Interviewer: The target is a putative toxin-antitoxin system toxin component of the PIN family, from Xanthomonadales.

Target sequence: MTAHPPATGSARGAGPAPRIVLDSNVCLDLFVFADPRCAQVLRALQGGDIEAVTVAECRDEWVRVLGYPRLALPPPARAAALADFDALVRLLPSSAPTADAPKLPRCKDQDDQKFLQLALDSGARWLLSRDAELLTLAGRTCRAGLFEILSPDHWRL

Starting minibinder: DGLFAKGVFIVKDALDELAELRRELIAEGSPEAKEAVKEIRKTERALDKLRDVFANLLYPDIKWYKANDQ

A model of the two together, with the target as the first chain:
Amino acid sequence: MTAHPPATGSARGAGPAPRIVLDSNVCLDLFVFADPRCAQVLRALQGGDIEAVTVAECRDEWVRVLGYPRLALPPPARAAALADFDALVRLLPSSAPTADAPKLPRCKDQDDQKFLQLALDSGARWLLSRDAELLTLAGRTCRAGLFEILSPDHWRL
Amino acid sequence: DGLFAKGVFIVKDALDELAELRRELIAEGSPEAKEAVKEIRKTERALDKLRDVFANLLYPDIKWYKANDQ
């Protein structure tokens, strides 16, 4: 059975879990704010129904976000949020740094391009974000057959 | 400093308290409890919007912060 096609009939749930990429603002919703509108995503991650993935560059951004002074997280809360992320999000190797992404749309915010690249390289089914500049690319990634971009409010398995 | 995040946490705590009370009132099940549940759900929806206001004020600051790699 290949890793990508959804199973039909009795093989449901036997293949690898589909992959998901989480923008840092969604990680805040999940691991710091405990936003109830993200509860479906959190349950699916905890149940193994989906696999969240990251690379070092994206995880480094998460660490910087947790240290943002206006978030006002004390050091133990920062460590707990990072530990929760690391327990549910798989760190992948960053192996093809020079590979072009000829069909990836360009995000106006260059910092967000790494999340698009991760979603492409990992074969993720979804990229979740609350950032309007990423969300505006959803039509292009969908038409290109790459992955869905949507807010966590609209995500369904 | 930190007021937008404080707002998010204050509203989150209020939503948690209301959700617990709503679940208790649903279990009680009287017509008066059912009416209270309807009002609590209206308040929860309003508080969800308020939380989004604070979060949306916080996210541009975070976006600028991560873009400047400080």
């Amino acid at each position: 059975m290949t890793a990508h096609p959804p199973a039909t009939g009795s093989a449901r749930g036997a293949g690898p879990a589909p992959r998901i990429v989480l923008d840092s603002n969604v990680c805040l919703d999940l691991f710091v704010f405990a936003d109830p509108r993200c509860a479906q995503v959190l349950r699916a991650l905890q149940g193994g129904d989906i696999e969240a993935v990251t690379v070092a560059e994206c995880r480094d951004e998460w660490v910087r976000v947790l240290g943002y002074p206006r978030l006002a997280l004390p050091p133990p809360a920062r460590a707990a949020a990072l530990a929760d992320f690391d327990a549910l999000v798989r760190l992948l190797p960053s192996s093809a740094p020079t590979a072009d992404a000829p069909k990836l749309p360009r995000c106006k915010d260059q910092d967000d391009q790494k999340f698009l690249q991760l979603a492409l390289d990992s074969g993720a089914r979804w990229l979740l974000s609350r950032d309007a500049e990423l969300l505006t690319l959803a039509g292009r990634t969908c038409r290109a057959g790459l992955f869905e971009i949507l807010s966590p409010d609209h995500w369904r398995l | 400093d930190g007021l937008f995040a404080k707002g998010v946490f204050i509203v989150k705590d209020a939503l948690d308290e209301l959700a617990e009370l709503r679940r208790e009132l649903i279990a009680e099940g009287s017509p008066e409890a059912k009416e209270a549940v309807k009002e609590i759900r209206k308040t929860e929806r309003a508080l969800d919007k308020l939380r989004d206001v604070f979060a949306n004020l916080l996210y541009p600051d975070i976006k600028w912060y991560k873009a400047n790699d400080q």

Designer: Every structure and binding effect discussed here is a computational prediction, not a measurement.

Interviewer: The first candidate is L58→M in the binder's second helix. The starting design has no reliable placement on the target, so the leucine's contacts are unknown. Is the substitution harmful or helpful?

Designer: Harmful, by the prediction. The variant has no reliable placement either, so contacts cannot explain why. The starting design remains our baseline, the best so far.

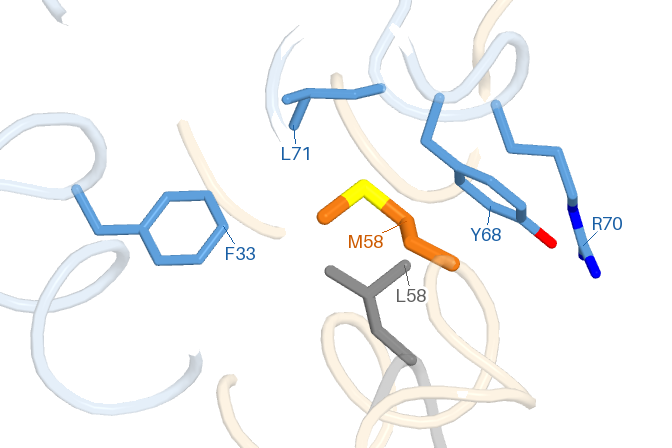
L58→M with target F33, Y68, R70 and L71, showing the old side chain in gray, the new in orange and target residues in blue. Only one of the repeated predictions is pictured each time, with dashes for its possible hydrogen bonds; the text counts only contacts that most of the models share.

Interviewer: Binder Y65, in the same helix, also has no assignable partners. Would the Y65→E variant lose grip on the target?

Designer: Yes, its grip is expected to loosen, and it is dropped. An acid replaces an aromatic ring, but without a settled pose the cause is unclear.

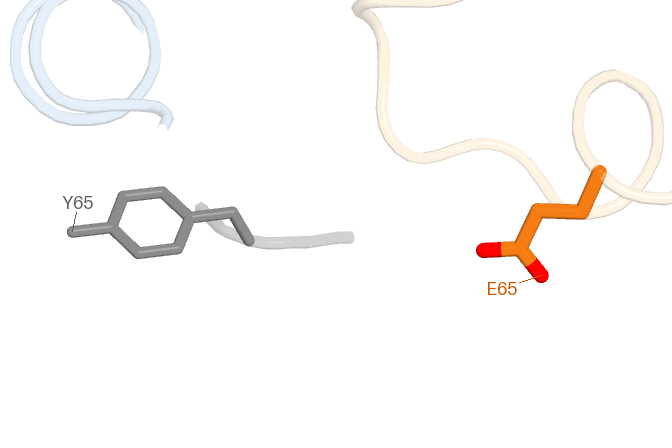
Y65→E, with the old binder laid onto the new pose and no target residue near enough to draw.

Interviewer: In the first helix, V8→R replaces a small hydrophobic residue, its contacts likewise unknown. How does it stack up against the baseline?

Designer: Far ahead in predicted binding, and it becomes the baseline. The binder now has a defined pose, with R8 forming salt bridges to target D29 and D35 and resting against F33. Pairing with those acids probably anchors the helix, outweighing the nearby positive charge of target R37.

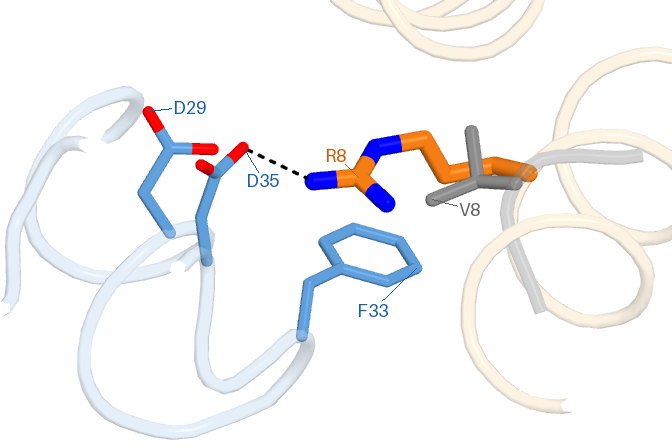
V8→R with target D29, F33 and D35.

Interviewer: A turn away, binder A5 sits against target L71. Where does A5→E stand relative to the baseline?

Designer: Far behind in the prediction, and the defined pose is gone. A larger, charged side chain likely fits poorly against that leucine, so alanine stays.

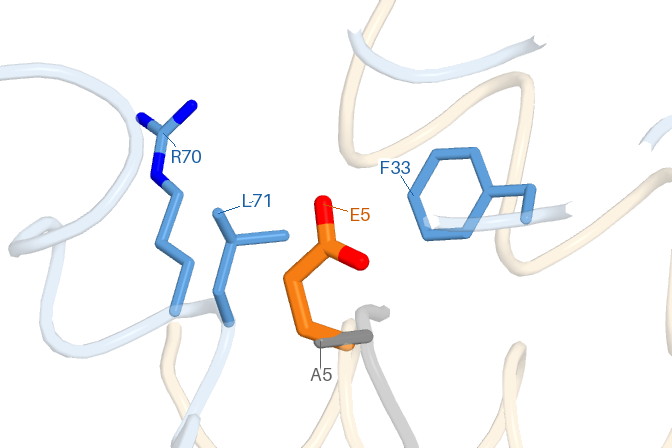
A5→E with target F33, R70 and L71.

Interviewer: G2, in the binder's opening loop, only grazes target R70. Say we engineer in G2→S. Gain, loss, or no real change?

Designer: A large predicted loss, so glycine stays. The binder's placement becomes uncertain, which so faint a contact does not explain.

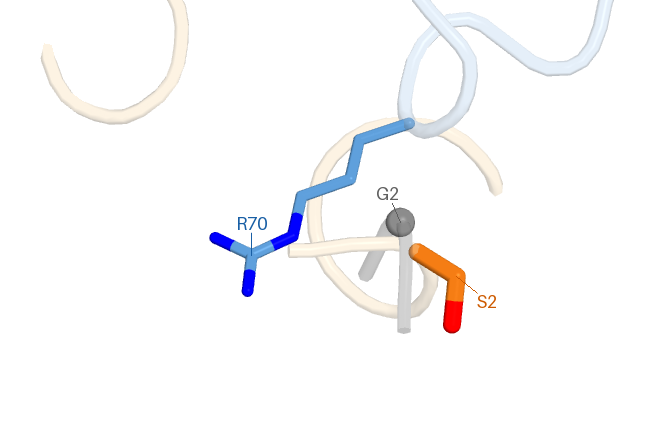
G2→S with target R70, the variant laid onto the earlier design's pose.

Interviewer: F9, in the binder's first helix, lies against target V32 and F33. Does F9→M harm or help?

Designer: It harms predicted binding greatly, and no dependable pose remains. Methionine is hydrophobic too, but its flexible chain probably cannot replace a broad, flat ring on this patch. F9 is kept.

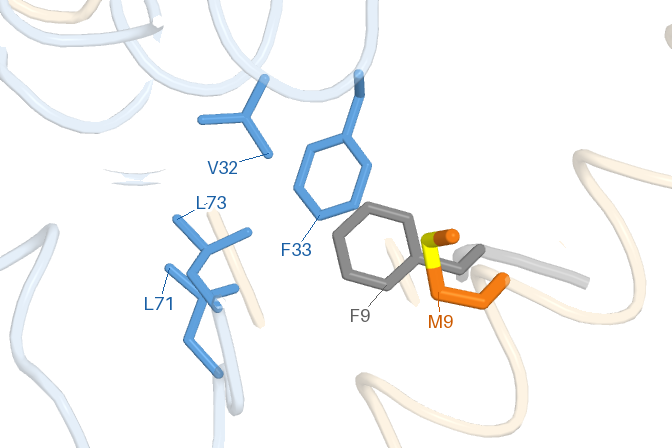
F9→M with target V32, F33, L71 and L73, the variant laid onto the earlier design's pose.

Interviewer: Binder I62, in the second helix, nestles against target V65 and Y68. Would I62→M loosen the grip?

Designer: Yes, the modelled grip weakens and the pose becomes uncertain. The stiffer, branched isoleucine may fit this surface better, and it stays.

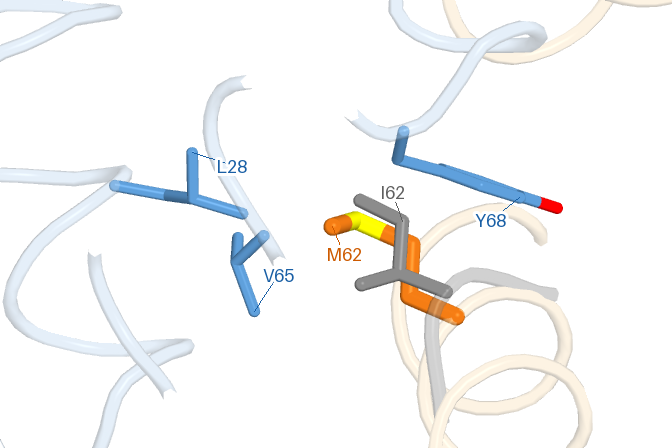
I62→M with target L28, V65 and Y68.

Interviewer: Binder P60 lies in that helix without any lasting target contact. How does P60→E compare with the baseline?

Designer: It is predicted far ahead and is carried forward. E60 has no steady partner either, but binder Y59 gains hydrogen bonds to target R37 and R130 while leaving L28, and binder K63 loses its salt bridges to target D109 and D112. Proline disrupts helical hydrogen bonding, so removing it plausibly lets the helix seat its neighbours better.

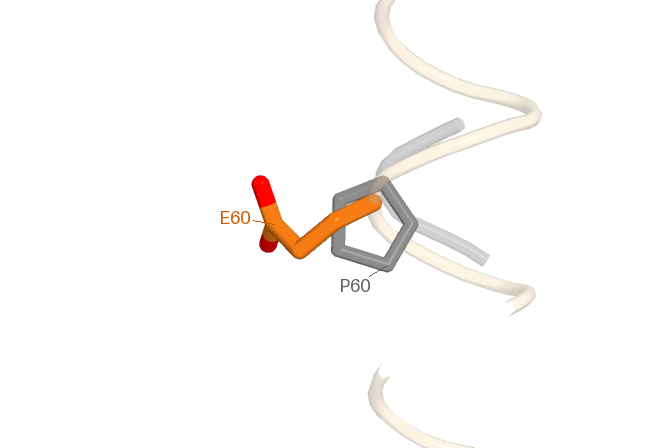
P60→E, with no target residue near enough to draw.

Interviewer: Binder Y59 now leans on target N25, D29 and R130, and hydrogen-bonds to D29, R37 and R130. Where does Y59→T stand?

Designer: Behind the baseline in computed binding, so tyrosine stays. Threonine merely brushes target N25 and seems too short to reach the polar cluster. A new contact between binder K63 and target D131 does not make up the difference.

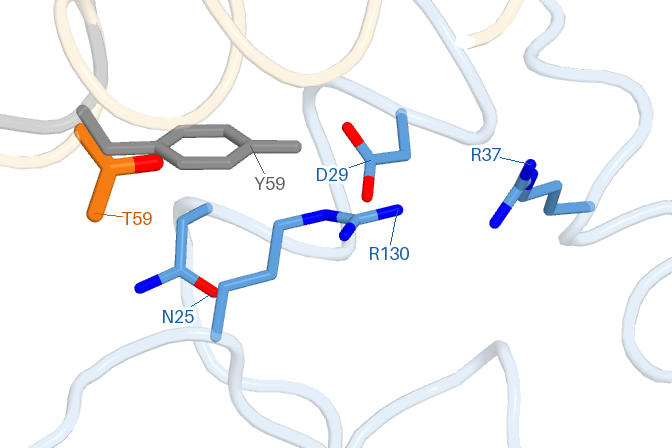
Y59→T with target N25, D29, R37 and R130.

Interviewer: Suppose we put V53→R into the second helix, where valine has no consistent target partner. Gain, loss, or no real change?

Designer: No real change is predicted, and the baseline stands. The arginine finds no partner either, which may be why. Elsewhere, binder F9 reaches target L73, and binder D52 meets target R37 while nearing the like-charged D35, with no evident net benefit.

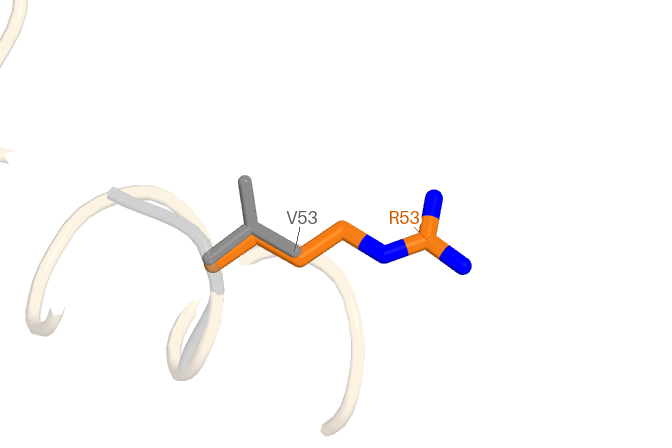
V53→R, with no target residue close enough to show.

Interviewer: Y65→E comes up again, on a baseline where binder Y65 rests against target Y68. Harmful or helpful?

Designer: Helpful, the prediction says, and it joins the baseline. E65 keeps the Y68 contact, lies along target R70 and hydrogen-bonds to its backbone. Binder D61 shifts from target Y68 to R70, binder F9 and I62 pick up target L73 and L28 respectively, and binder K66 leaves target V65. The same substitution hurts the starting design, so its value probably depends on the helix already being seated near R70.

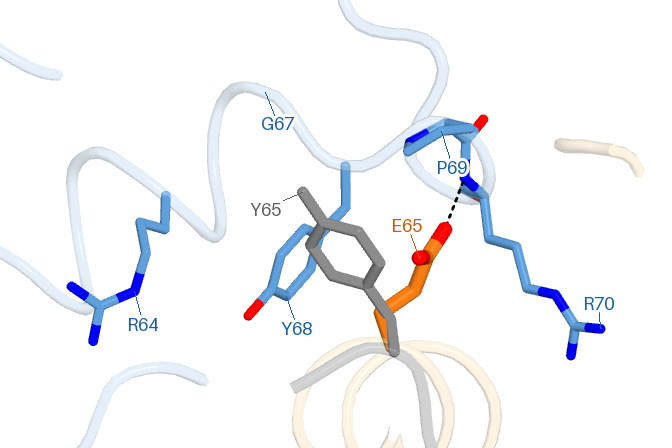
Y65→E with target R64, G67, Y68, P69 and R70.

Interviewer: Binder R8 still bridges to target D29 and D35 and touches F33. If it were reverted by R8→V, would the binder lose grip?

Designer: Yes, the predicted grip loosens sharply, so R8 stays. Valine keeps the F33 contact but cannot form salt bridges. Binder Y59 also loses its packing against target D29 and its hydrogen bond to R37, and binder I62 leaves target L28. The arginine thus seems to help position the other helix too.

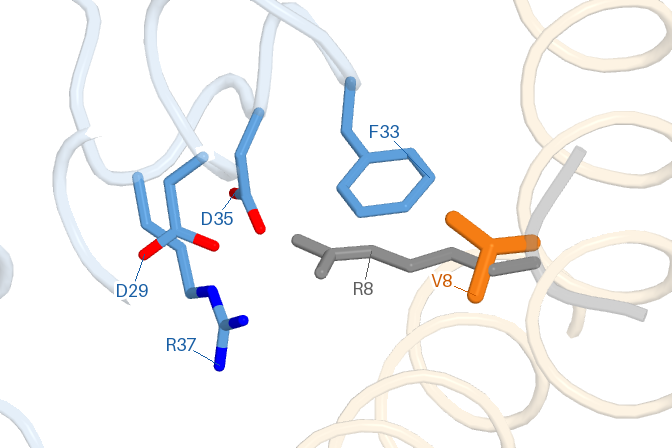
R8→V with target D29, F33, D35 and R37.

Interviewer: Binder F9 now covers target V32, F33 and L73. How does F9→E stack up against the baseline?

Designer: Far behind in modelled binding, and it is discarded. Glutamate only skims V32 and F33, and binder I62 loses target L28. Together with the methionine result, this suggests the patch needs a bulky nonpolar ring.

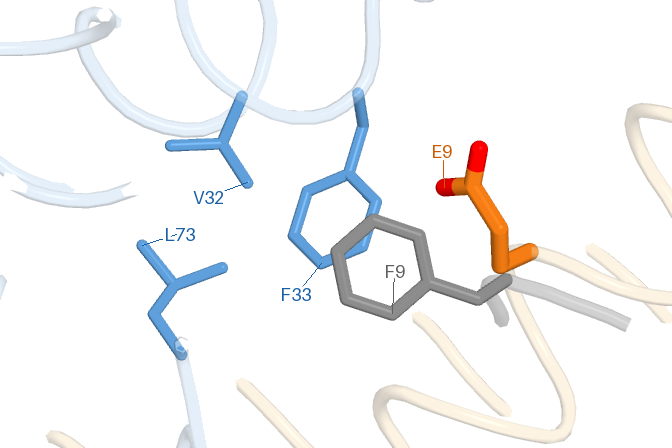
F9→E with target V32, F33 and L73.

Interviewer: In this baseline, binder G2 lightly brushes target P69, R70 and A72. Where does the G2→W candidate stand?

Designer: About level in the prediction, so it is not adopted. Tryptophan settles against R70 and A72, but contact from a loose end may be worth little. Since so large a residue is tolerated here, serine's loss on an earlier baseline is hard to blame on size.

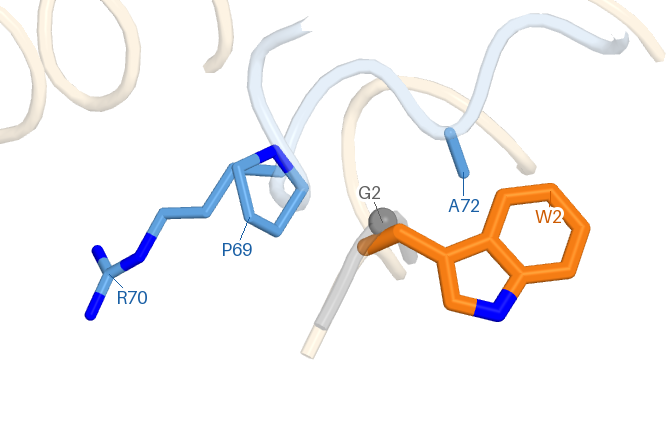
G2→W with target P69, R70 and A72.

Interviewer: Next door, binder D1 forms a salt bridge with target R70. Say we introduce D1→E. Gain, loss, or no real change?

Designer: No real change in expected binding, and D1 stays. The longer glutamate makes no lasting contact, which suggests that this terminal salt bridge contributes little.

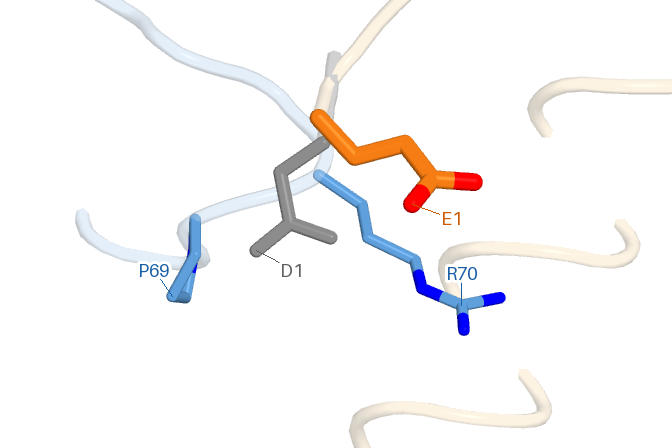
D1→E with target P69 and R70.

Interviewer: W64, in the binder's second helix, also touches target R70. Is W64→F harmful or helpful?

Designer: Neither, as modelled, so the baseline is unchanged. Phenylalanine keeps the contact, and the smaller ring is apparently enough to lie against the arginine.

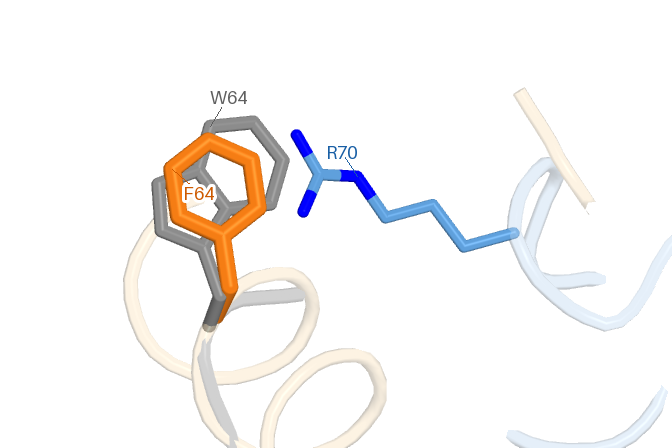
W64→F with target R70.

Interviewer: Binder E65 contacts target Y68 and R70 and hydrogen-bonds to the R70 backbone. Would E65→K lose grip?

Designer: Yes, the computed grip is far weaker, and E65 is retained. Lysine keeps only Y68. Binder Y59 loses its packing against target D29 and its hydrogen bond to R37, and binder I62 parts from target L28. A positive charge is probably unwelcome beside R70, and lysine cannot accept a hydrogen bond as glutamate can.

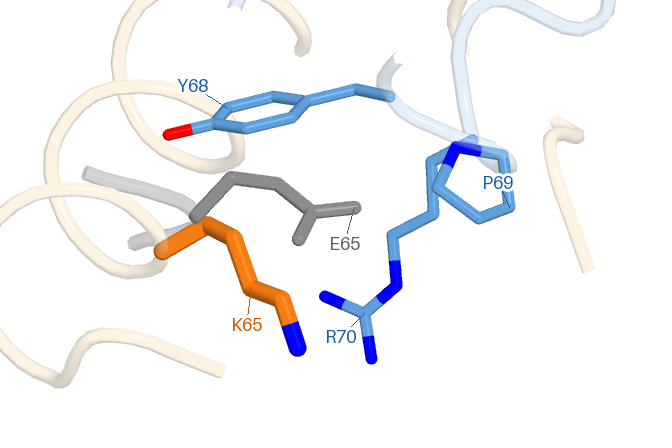
E65→K with target Y68, P69 and R70.

Interviewer: A turn earlier, binder D61 lies against target R70 and forms a salt bridge with it. How does D61→W compare?

Designer: Far behind the baseline in predicted binding, so D61 stays. Tryptophan still touches R70, but the salt bridge goes, as do binder E65's contacts with R70 and binder I62's with target L28. Lost charge and added bulk may both contribute.

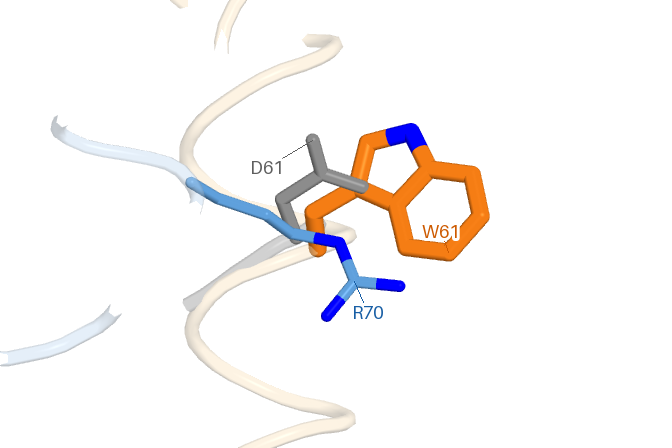
D61→W with target R70.

Interviewer: Which design is best overall?

Designer: The one carrying V8→R, P60→E and Y65→E. It is predicted to bind far better than the start, with a confidently modelled interface.

Its sequence: DGLFAKGRFIVKDALDELAELRRELIAEGSPEAKEAVKEIRKTERALDKLRDVFANLLYEDIKWEKANDQ

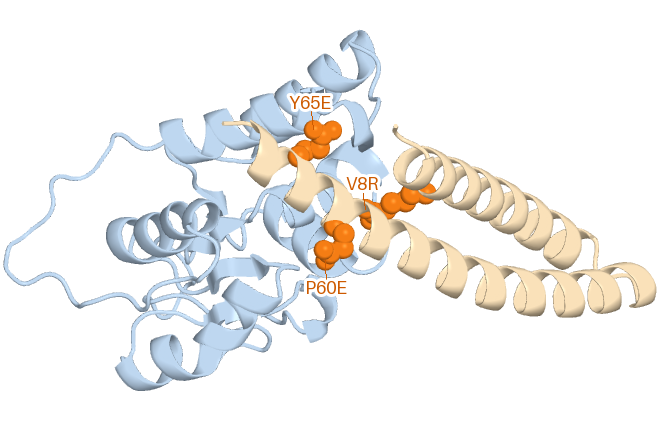
The whole final complex, with the target pale blue, the binder pale orange and the side chains from V8→R, P60→E and Y65→E as orange spheres.

Interviewer: What does this target want from a binder?

Designer: On the binder's first helix, the predictions favor arginine at 8 for target D29 and D35, phenylalanine at 9 for the nonpolar patch of V32, F33 and L73, and a small alanine at 5 against L71.

On the second helix, they favor tyrosine at 59 to reach target D29, R37 and R130, glutamate over proline at 60, and isoleucine at 62 against target L28, V65 and Y68. Once the binder is seated, they favor acids at 61 and 65 around target R70. Binder K66 and D69 form further modelled salt bridges, though no candidate probes their worth.

The predictions argue against charge on the nonpolar patches, methionine at 9 or 62, a short side chain at 8 or 59, lysine at 65 and tryptophan at 61. Positions 1, 53 and 64 tolerate the substitutions tried without a predicted gain, while position 2 gives mixed results that its contacts do not explain.